Mutating a helical minibinder against a bacterial GAF domain protein

The target was a bacterial GAF domain-containing protein, with this sequence: MISLSPTSITSRLPLGDFRARCQALCEALRTAHPQYDWIGLYWVDGDHLVLGPWTGDEPTEHTRIPIAQGICGAAVREDQTIIVDDVHSDPRYLSCFVSTRSEIVVPIYADGLVIGEIDIDGKNVKDFDASDQKFLEAIAEFIGREWPGRW

Its site combined exposed hydrophobic side chains on strands with charged residues on nearby loops and a helix. The binder, a 92-residue miniprotein, began as: MISEEEFMAATERALARALRSPDTDEALREAFREPFRYLIEKEQRRVLAAVKRMKELERAGDREQFEGRAKLLGLAMRLYYAKEEEREAARQ

In silico complex, binder last:
Amino acid sequence: MISLSPTSITSRLPLGDFRARCQALCEALRTAHPQYDWIGLYWVDGDHLVLGPWTGDEPTEHTRIPIAQGICGAAVREDQTIIVDDVHSDPRYLSCFVSTRSEIVVPIYADGLVIGEIDIDGKNVKDFDASDQKFLEAIAEFIGREWPGRW
Amino acid sequence: MISEEEFMAATERALARALRSPDTDEALREAFREPFRYLIEKEQRRVLAAVKRMKELERAGDREQFEGRAKLLGLAMRLYYAKEEEREAARQ
């Protein structure tokens, strides 16, 4: 698998506001990484994670997720990237798509505060590993630096 | 462990003092010595960074972003408390 550098993706984003650039980022990530089957950025809003930009074959029903629940909530609560090799064996999993088999969730921070997360679904067991984590944590740092203080 | 409500009330007082202090590092270091030693080093650094940014926003008159970050900091502190609660339970 060829993993593009974070800057090779982020430097090619079109000019525009934060929302438009984040949408383009999701699309670029999915195009560059075939195993990234669905990508969404969720933003912290009170005690919930609210879906913002996303790309994939279908929309999710989980557009607002309590931070107390799911793998997405666990990444925020545990303050770390979560890699789930097989979602069907993980009791935290909130079913988004029948075809999802694995997931990676990466928190996004701005000036020390969690502001959201990158959520990526894979169609196969073990679609994500430590190299994905390192790459996506750099993407999350970029998002945090670009964040204008609101959604 | 003190209750979450007691922790958050004490946290609000400590953060208010830090926002008013000319020395953010010292004010926060003192505030989290007792009873708030629950925060691990990583969490303490995050709180420090957040308070410094909030002071910048306040000086710039950006009330909306200041208040937004205050809410995010409140969430972060509740999560840190819950994490320590889990660690405490695991040790018992």

Helix 3 of the binder ran along the target's acidic loops, with Lys42 and Arg46 salt-bridged to target Asp79 and Arg53 to target Asp111. Helix 4 set Arg69, Leu72 and Leu73 against target Leu113, and paired Glu64 with target Arg150. All structures and effects on binding described here came from computation, with nothing measured. Each round introduced several mutations into the incumbent, the best binder up to that point.

1. Alanine 50 to isoleucine, glutamine 65 to valine and lysine 83 to glutamate were predicted to impair binding severely. In the starting binder, Ala50 had rested on target Leu113 and shared a backbone hydrogen bond with target Asp111, while Gln65 bonded to the backbone of target Pro148. The variant could not be placed reliably. A branched side chain may not fit where two backbones approach so closely, but that is an inference.

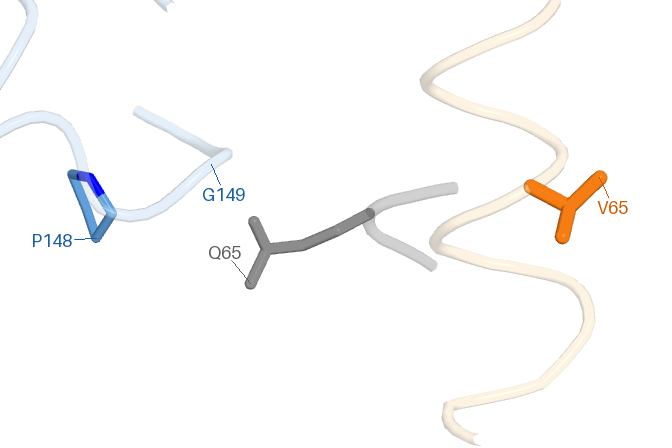
Glutamine 65 to valine is overlaid on the earlier pose beside target Pro148 and Gly149, with the old side chain gray, the new one orange and the target's residues blue. Dashes in these pictures mark polar contacts in a single prediction; the text counts only contacts that most of the models share.

2. With alanine 49 to lysine, lysine 83 to arginine and glutamate 86 to arginine, predicted binding was improved. Ala49 had only grazed the target, whereas Lys49 lay against target Asp111, plausibly a good neighbour for a positive charge. Binder Leu75 also picked up target Val44. Arg83 found no lasting partner, Arg86 sat near the like charge of target Arg77, and the backbone bond from binder Ala50 was lost, so the mutations need not all have helped. This variant became the incumbent.

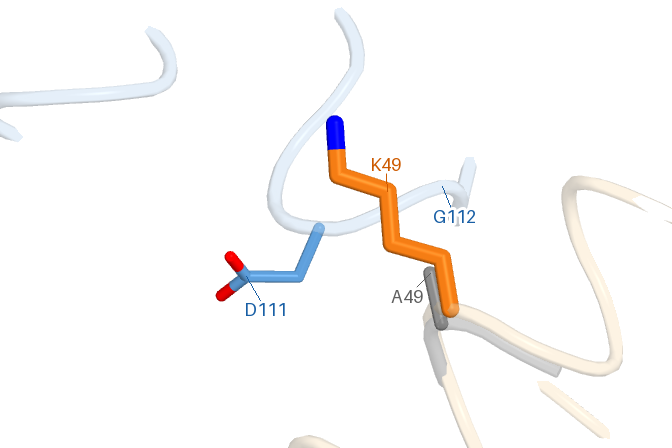
Alanine 49 to lysine is shown with target Asp111 and Gly112.

3. Lysine 42 to serine, arginine 46 to alanine, glutamine 65 to serine and leucine 73 to phenylalanine greatly reduced predicted binding. The shortened side chains gave up both salt bridges to target Asp79, the packing against target Tyr109 and the hydrogen bond to target Pro148. Phe73 still met target Leu113. Binder Arg83 formed its own bridge to target Asp79, which apparently could not make up the difference.

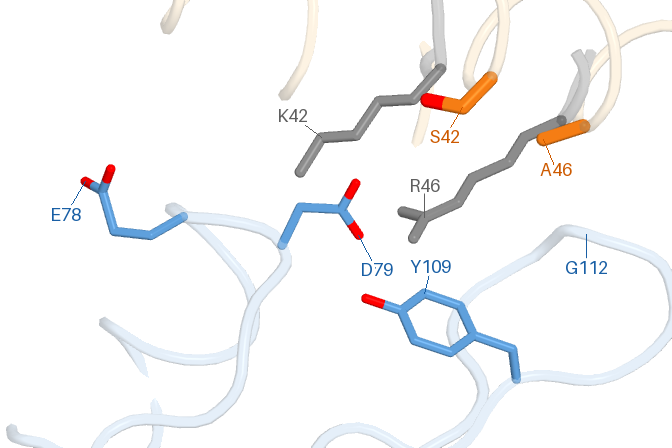
Arginine 46 to alanine and lysine 42 to serine appear with target Glu78, Asp79, Tyr109 and Gly112.

4. After lysine 42 to glutamate, alanine 50 to leucine and leucine 72 to arginine, predicted binding fell sharply. No dependable complex emerged, and the old contacts made each mutation suspect. Glu42 would put an acid opposite target Asp79, Leu50 would add bulk beside target Leu113, and Arg72 would bring a charge into the target's hydrophobic patch of Val44, Leu113 and Trp147.

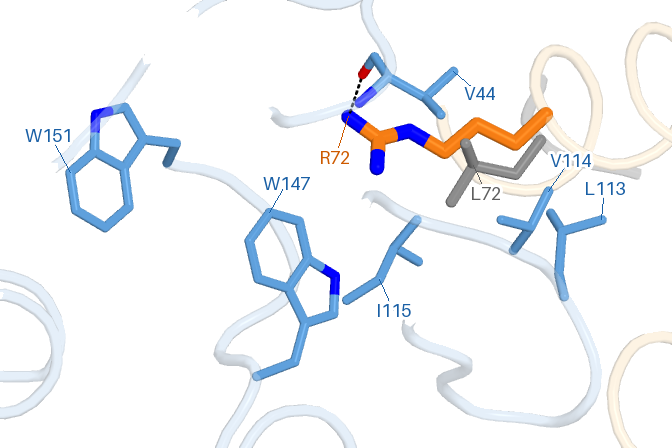
Leucine 72 to arginine is drawn among target Val44, Leu113, Ile115 and Trp147.

5. Glutamate 64 to histidine, leucine 72 to histidine and leucine 79 to isoleucine were predicted to impair binding. His64 touched target Arg150 without the former salt bridge, and binder Lys42 lost its bonds to target Asp79. His72 kept the leucine's neighbours and added target Ile115, while Ile79 settled against target Val76. The extra packing probably did not repay the lost charge pairs and the placing of a polar ring on a hydrophobic surface.

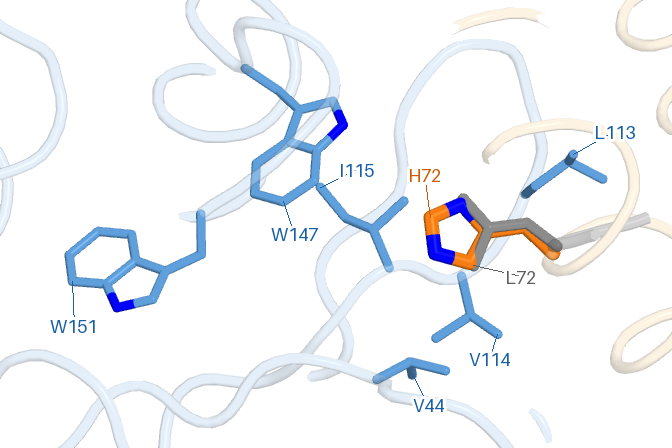
Leucine 72 to histidine is shown with target Val44, Leu113, Ile115 and Trp147.

6. This round combined alanine 14 to glycine, leucine 79 to alanine and glutamate 84 to histidine, and predicted binding was much reduced. Binder positions 14 and 84 had no stable contact before or after, and position 79 only brushed the target in either form. Binder Lys42 again lost its bonds to target Asp79, but the contacts hardly explained so large a drop. Glycine within helix 1 may have destabilized the fold.

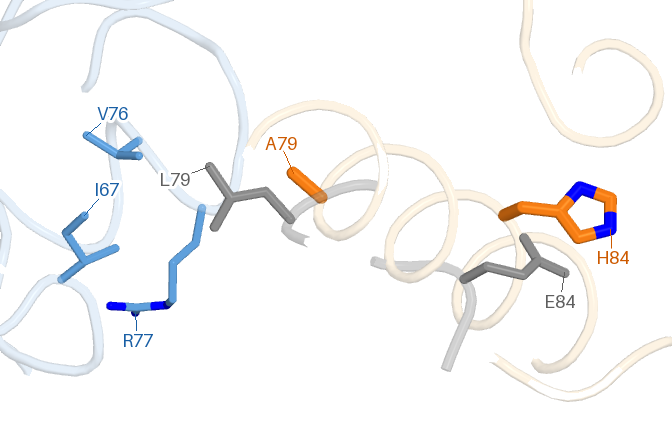
Leucine 79 to alanine and glutamate 84 to histidine are drawn with target Ile67, Val76 and Arg77.

7. Arginine 46 to glutamine, glutamate 64 to arginine, leucine 72 to phenylalanine and arginine 86 to lysine were predicted to impair binding greatly. The variant's position on the target was uncertain. Judging from the incumbent, neutral Gln46 would forfeit the salt bridge to target Asp79, and Arg64 would turn an attraction to target Arg150 into a repulsion.

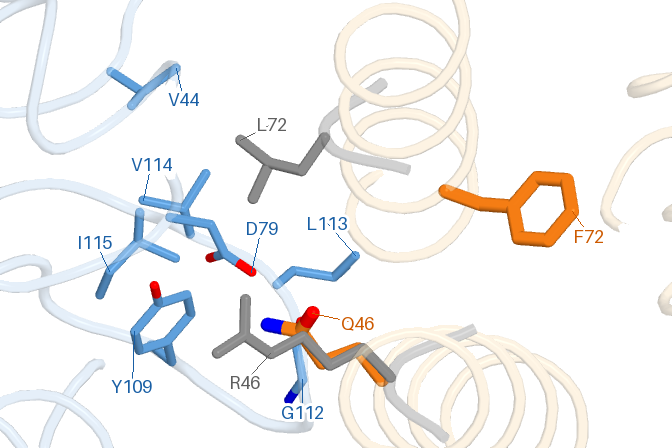
Leucine 72 to phenylalanine and arginine 46 to glutamine are overlaid on the earlier pose with target Val44, Asp79, Tyr109 and Leu113.

8. Lysine 42 to asparagine, alanine 76 to tryptophan and leucine 79 to lysine left predicted binding far weaker, with no trustworthy pose. Asn42 could not replace the charge that had paired with target Asp79. Tryptophan may also have been too large where Ala76 had skimmed target Leu113, and Lys79 would have approached the positive target Arg77.

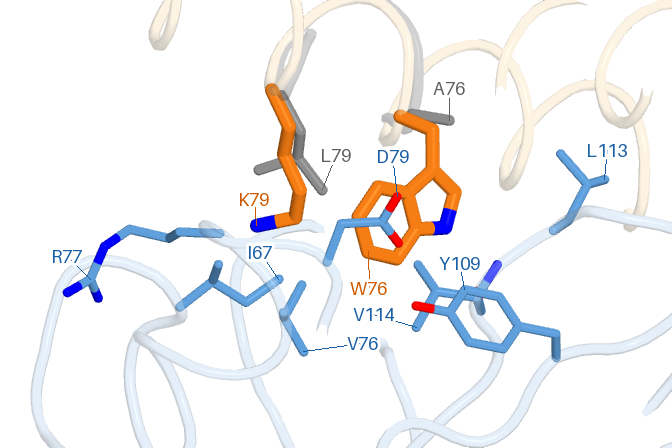
Leucine 79 to lysine and alanine 76 to tryptophan are superposed on the earlier pose with target Val76, Arg77, Tyr109 and Leu113.

9. With arginine 46 to lysine, arginine 53 to asparagine, glutamate 64 to lysine and leucine 72 to isoleucine, predicted binding was strongly reduced. Lys46 kept the bridge to target Asp79 but no longer lay against target Tyr109, suggesting that arginine offered more than charge. Asn53 made a hydrogen bond to target Asp111 in place of a salt bridge, and Lys64 faced target Arg150 with a like charge. Ile72 exchanged target Val44 for Ile115.

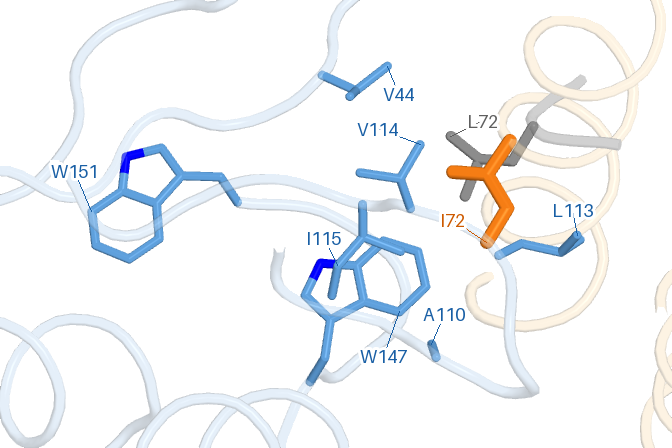
Leucine 72 to isoleucine appears with target Val44, Leu113, Ile115 and Trp147.

10. Glutamate 58 to histidine, glycine 68 to arginine and leucine 79 to histidine were predicted to improve binding. Where Gly68 had made no lasting contact, Arg68 reached target Trp147 and Arg150 and hydrogen-bonded to the backbone of target Gly149. His79 rested on target Arg77, which the leucine had only brushed, and His58 stayed out of the interface. Binder Ala50 regained its backbone bond. These gains seemingly outweighed the closeness of two arginines, the loss of binder Gln65's bond to target Pro148, and the withdrawal of binder Arg69 and Leu72 from target Trp147. All three mutations were carried forward.

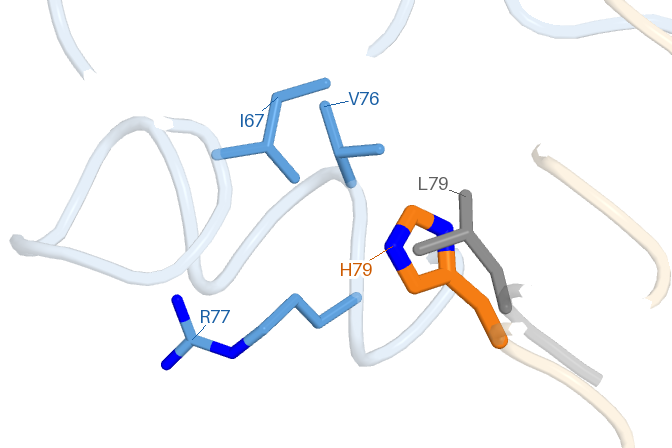
Leucine 79 to histidine is shown beside target Ile67, Val76 and Arg77.

11. Leucine 28 to valine, arginine 37 to glutamine, lysine 71 to arginine and tyrosine 80 to alanine improved predicted binding. None of the new side chains held a contact with the target. Instead, binder Arg83 now bonded to the backbone of target Arg77 and leaned on target Glu78, with which binder Arg86 formed a salt bridge. Binder Arg68 came away from target Arg150. Removing the bulky Tyr80, which had grazed target Asp79, may have let helix 4 settle, though no variant tested this alone. This design became the incumbent.

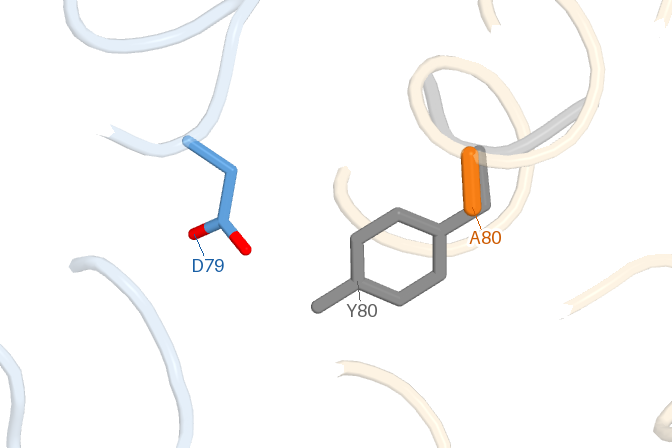
Tyrosine 80 to alanine is drawn with target Asp79.

12. On mutating lysine 49 to alanine, alanine 50 to isoleucine, glutamate 64 to alanine and leucine 73 to aspartate, predicted binding dropped steeply. There was no reliable structure to inspect. The mutations would have removed Lys49's packing on target Asp111 and Gly112 and the bridge to target Arg150, enlarged binder position 50, and set a carboxylate against the hydrophobic target Leu113.

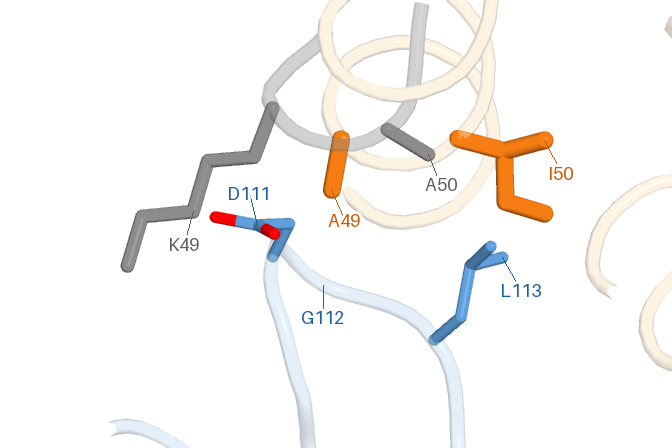
Lysine 49 to alanine and alanine 50 to isoleucine are overlaid on the earlier pose with target Asp111, Gly112 and Leu113.

13. Lysine 49 to arginine, arginine 68 to leucine and arginine 86 to lysine left predicted binding essentially unchanged. Leu68 still covered target Trp147 but lacked the bond to target Gly149. Arg49 made only glancing contact with target Asp111 and Gly112, and Lys86 lost the bridge to target Glu78. Those interactions therefore seemed to contribute little on balance. The incumbent was retained.

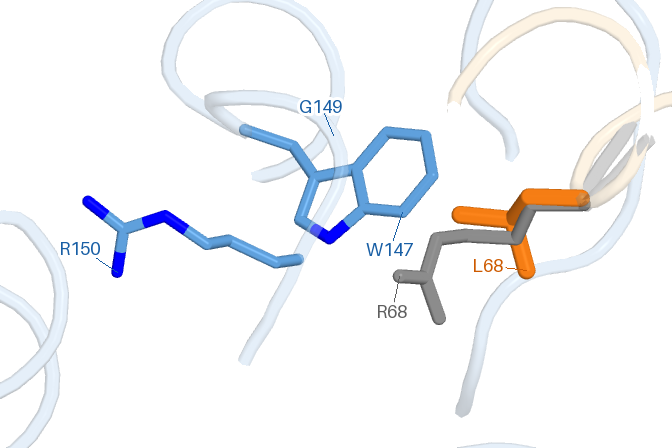
Arginine 68 to leucine appears beside target Trp147, Gly149 and Arg150.

14. Glutamate 43 to aspartate, arginine 46 to tyrosine and arginine 69 to asparagine were predicted to impair binding heavily, and the complex was poorly defined. Arg46 had bridged to target Asp79 while hydrogen-bonding to target Tyr109, a combination that an uncharged ring could not supply. Asn69 was probably too short to span target Leu113 and Trp147 as the arginine had.

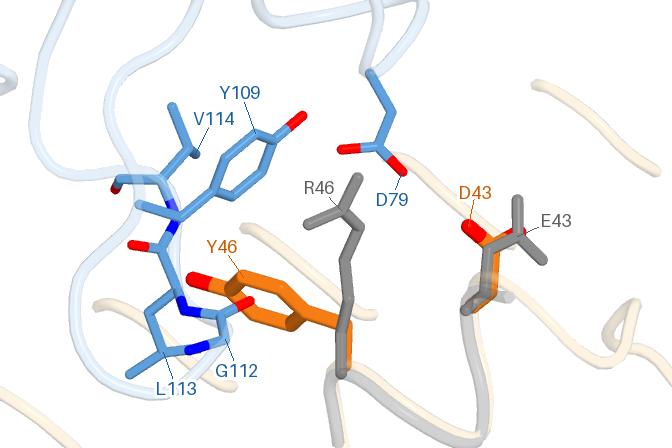
Arginine 46 to tyrosine and glutamate 43 to aspartate are superposed on the earlier pose with target Asp79, Tyr109 and Gly112.

15. Arginine 46 to tyrosine and arginine 69 to asparagine recurred with glutamate 64 to glutamine and arginine 83 to histidine, and predicted binding was far lower. This variant had no reliable placement either. It endangered the incumbent's links to target Arg150, Arg77 and Glu78 as well, although the two mutations shared with the previous round were a plausible common cause.

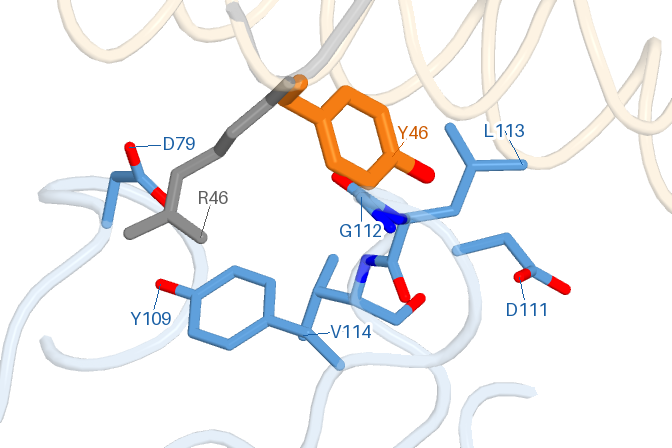
Arginine 46 to tyrosine is overlaid on the earlier pose among target Asp79, Tyr109, Asp111 and Gly112.

16. Glutamine 65 to leucine, histidine 79 to aspartate and arginine 86 to leucine sharply reduced predicted binding. Leu65 still touched target Gly149 but no longer hydrogen-bonded to it. Nearby, binder Arg68 released target Trp147 and Gly149, and binder Arg69 left target Leu113. The new aspartate stayed against target Arg77, while Leu86 lost the bridge to target Glu78. Since that bridge had seemed dispensable in round 13, the loosening around binder position 65 was the likelier explanation.

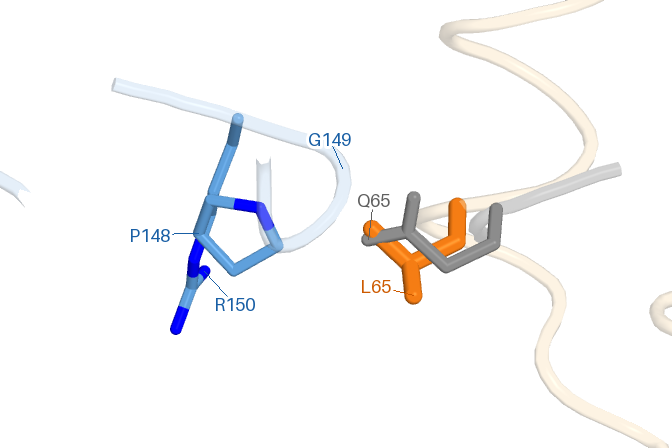
Glutamine 65 to leucine is shown with target Pro148, Gly149 and Arg150.

17. With glutamate 43 to histidine, arginine 46 to tryptophan and leucine 75 to histidine, predicted binding was greatly reduced. The binder could not be positioned with confidence. Tryptophan would lack the charge that Arg46 had offered target Asp79, and His75 would be a more polar partner for target Ile67 than the leucine had been.

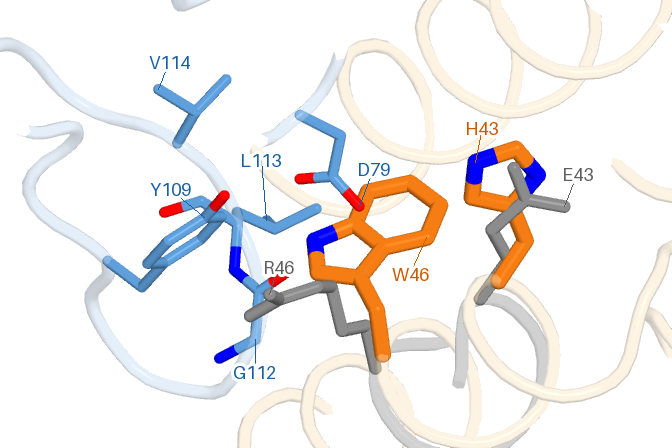
Arginine 46 to tryptophan and glutamate 43 to histidine are laid over the earlier pose with target Asp79, Tyr109 and Gly112.

18. Arginine 46 to lysine, lysine 49 to arginine, glutamine 65 to phenylalanine and leucine 72 to phenylalanine were predicted to impair binding severely. Every charge was preserved, yet no convincing pose resulted, which pointed to shape and hydrogen bonding. Lys46 may have missed target Tyr109 as before, the Phe65 side chain could not bond to target Gly149, and Phe72 may have crowded target Val44 and Leu113.

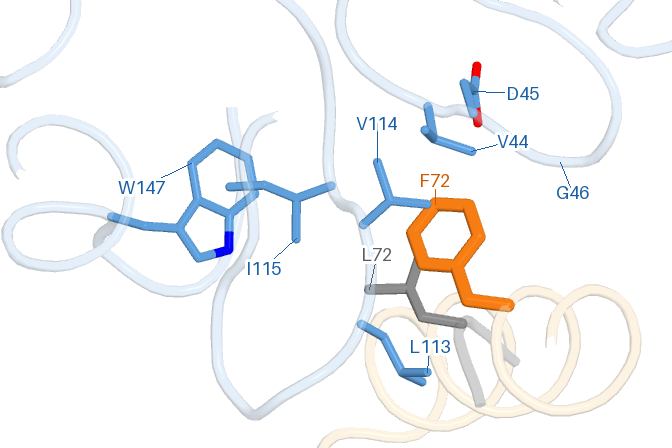
Leucine 72 to phenylalanine is drawn with target Val44, Leu113, Ile115 and Trp147.

The best design was that of round 11, which also carried the mutations of rounds 2 and 10. It had a confidently modelled interface and was predicted to bind far better than the starting binder. Its sequence was: MISEEEFMAATERALARALRSPDTDEAVREAFREPFQYLIEKEQRRVLKAVKRMKELHRAGDREQFERRARLLGLAMRHAYAREERREAARQ

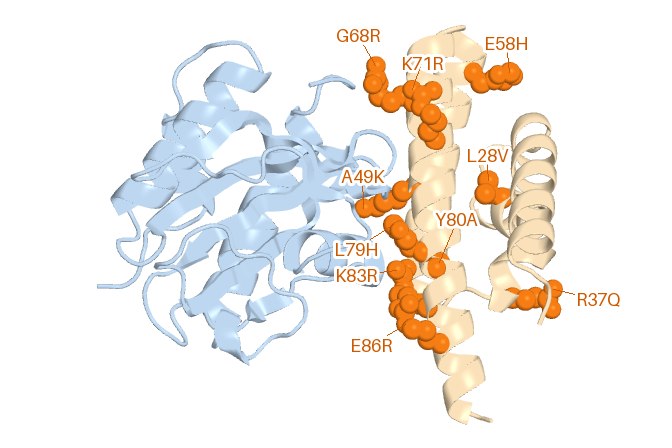
The whole final complex is shown with the target pale blue, the binder pale orange and the side chains that differ from the start as orange spheres.

Because mutations always came in groups, the preferences at single positions remain inferences. On binder helix 3, the predictions favored arginine at 46 to engage target Asp79 and Tyr109 together, a small alanine at 50 where the backbones met, and basic residues at 49 and 53 beside target Asp111. On helix 4, they favored leucines at 72, 73 and 75 over target Val44, Leu113 and Ile67, with long side chains at 68 and 69 covering target Trp147. Around that hydrophobic centre, they favored the binder's Glu64 opposite target Arg150 and its Gln65 bonded to the target backbone. The binder's His79, Arg83 and Arg86 lined target Arg77 and Glu78, although the salt bridge from position 86 appeared optional. The predictions argued against replacing binder Arg46 even with lysine, enlarging position 50, giving up the acid at 64 or the hydrogen bond at 65, and putting charged or polar side chains among the central leucines.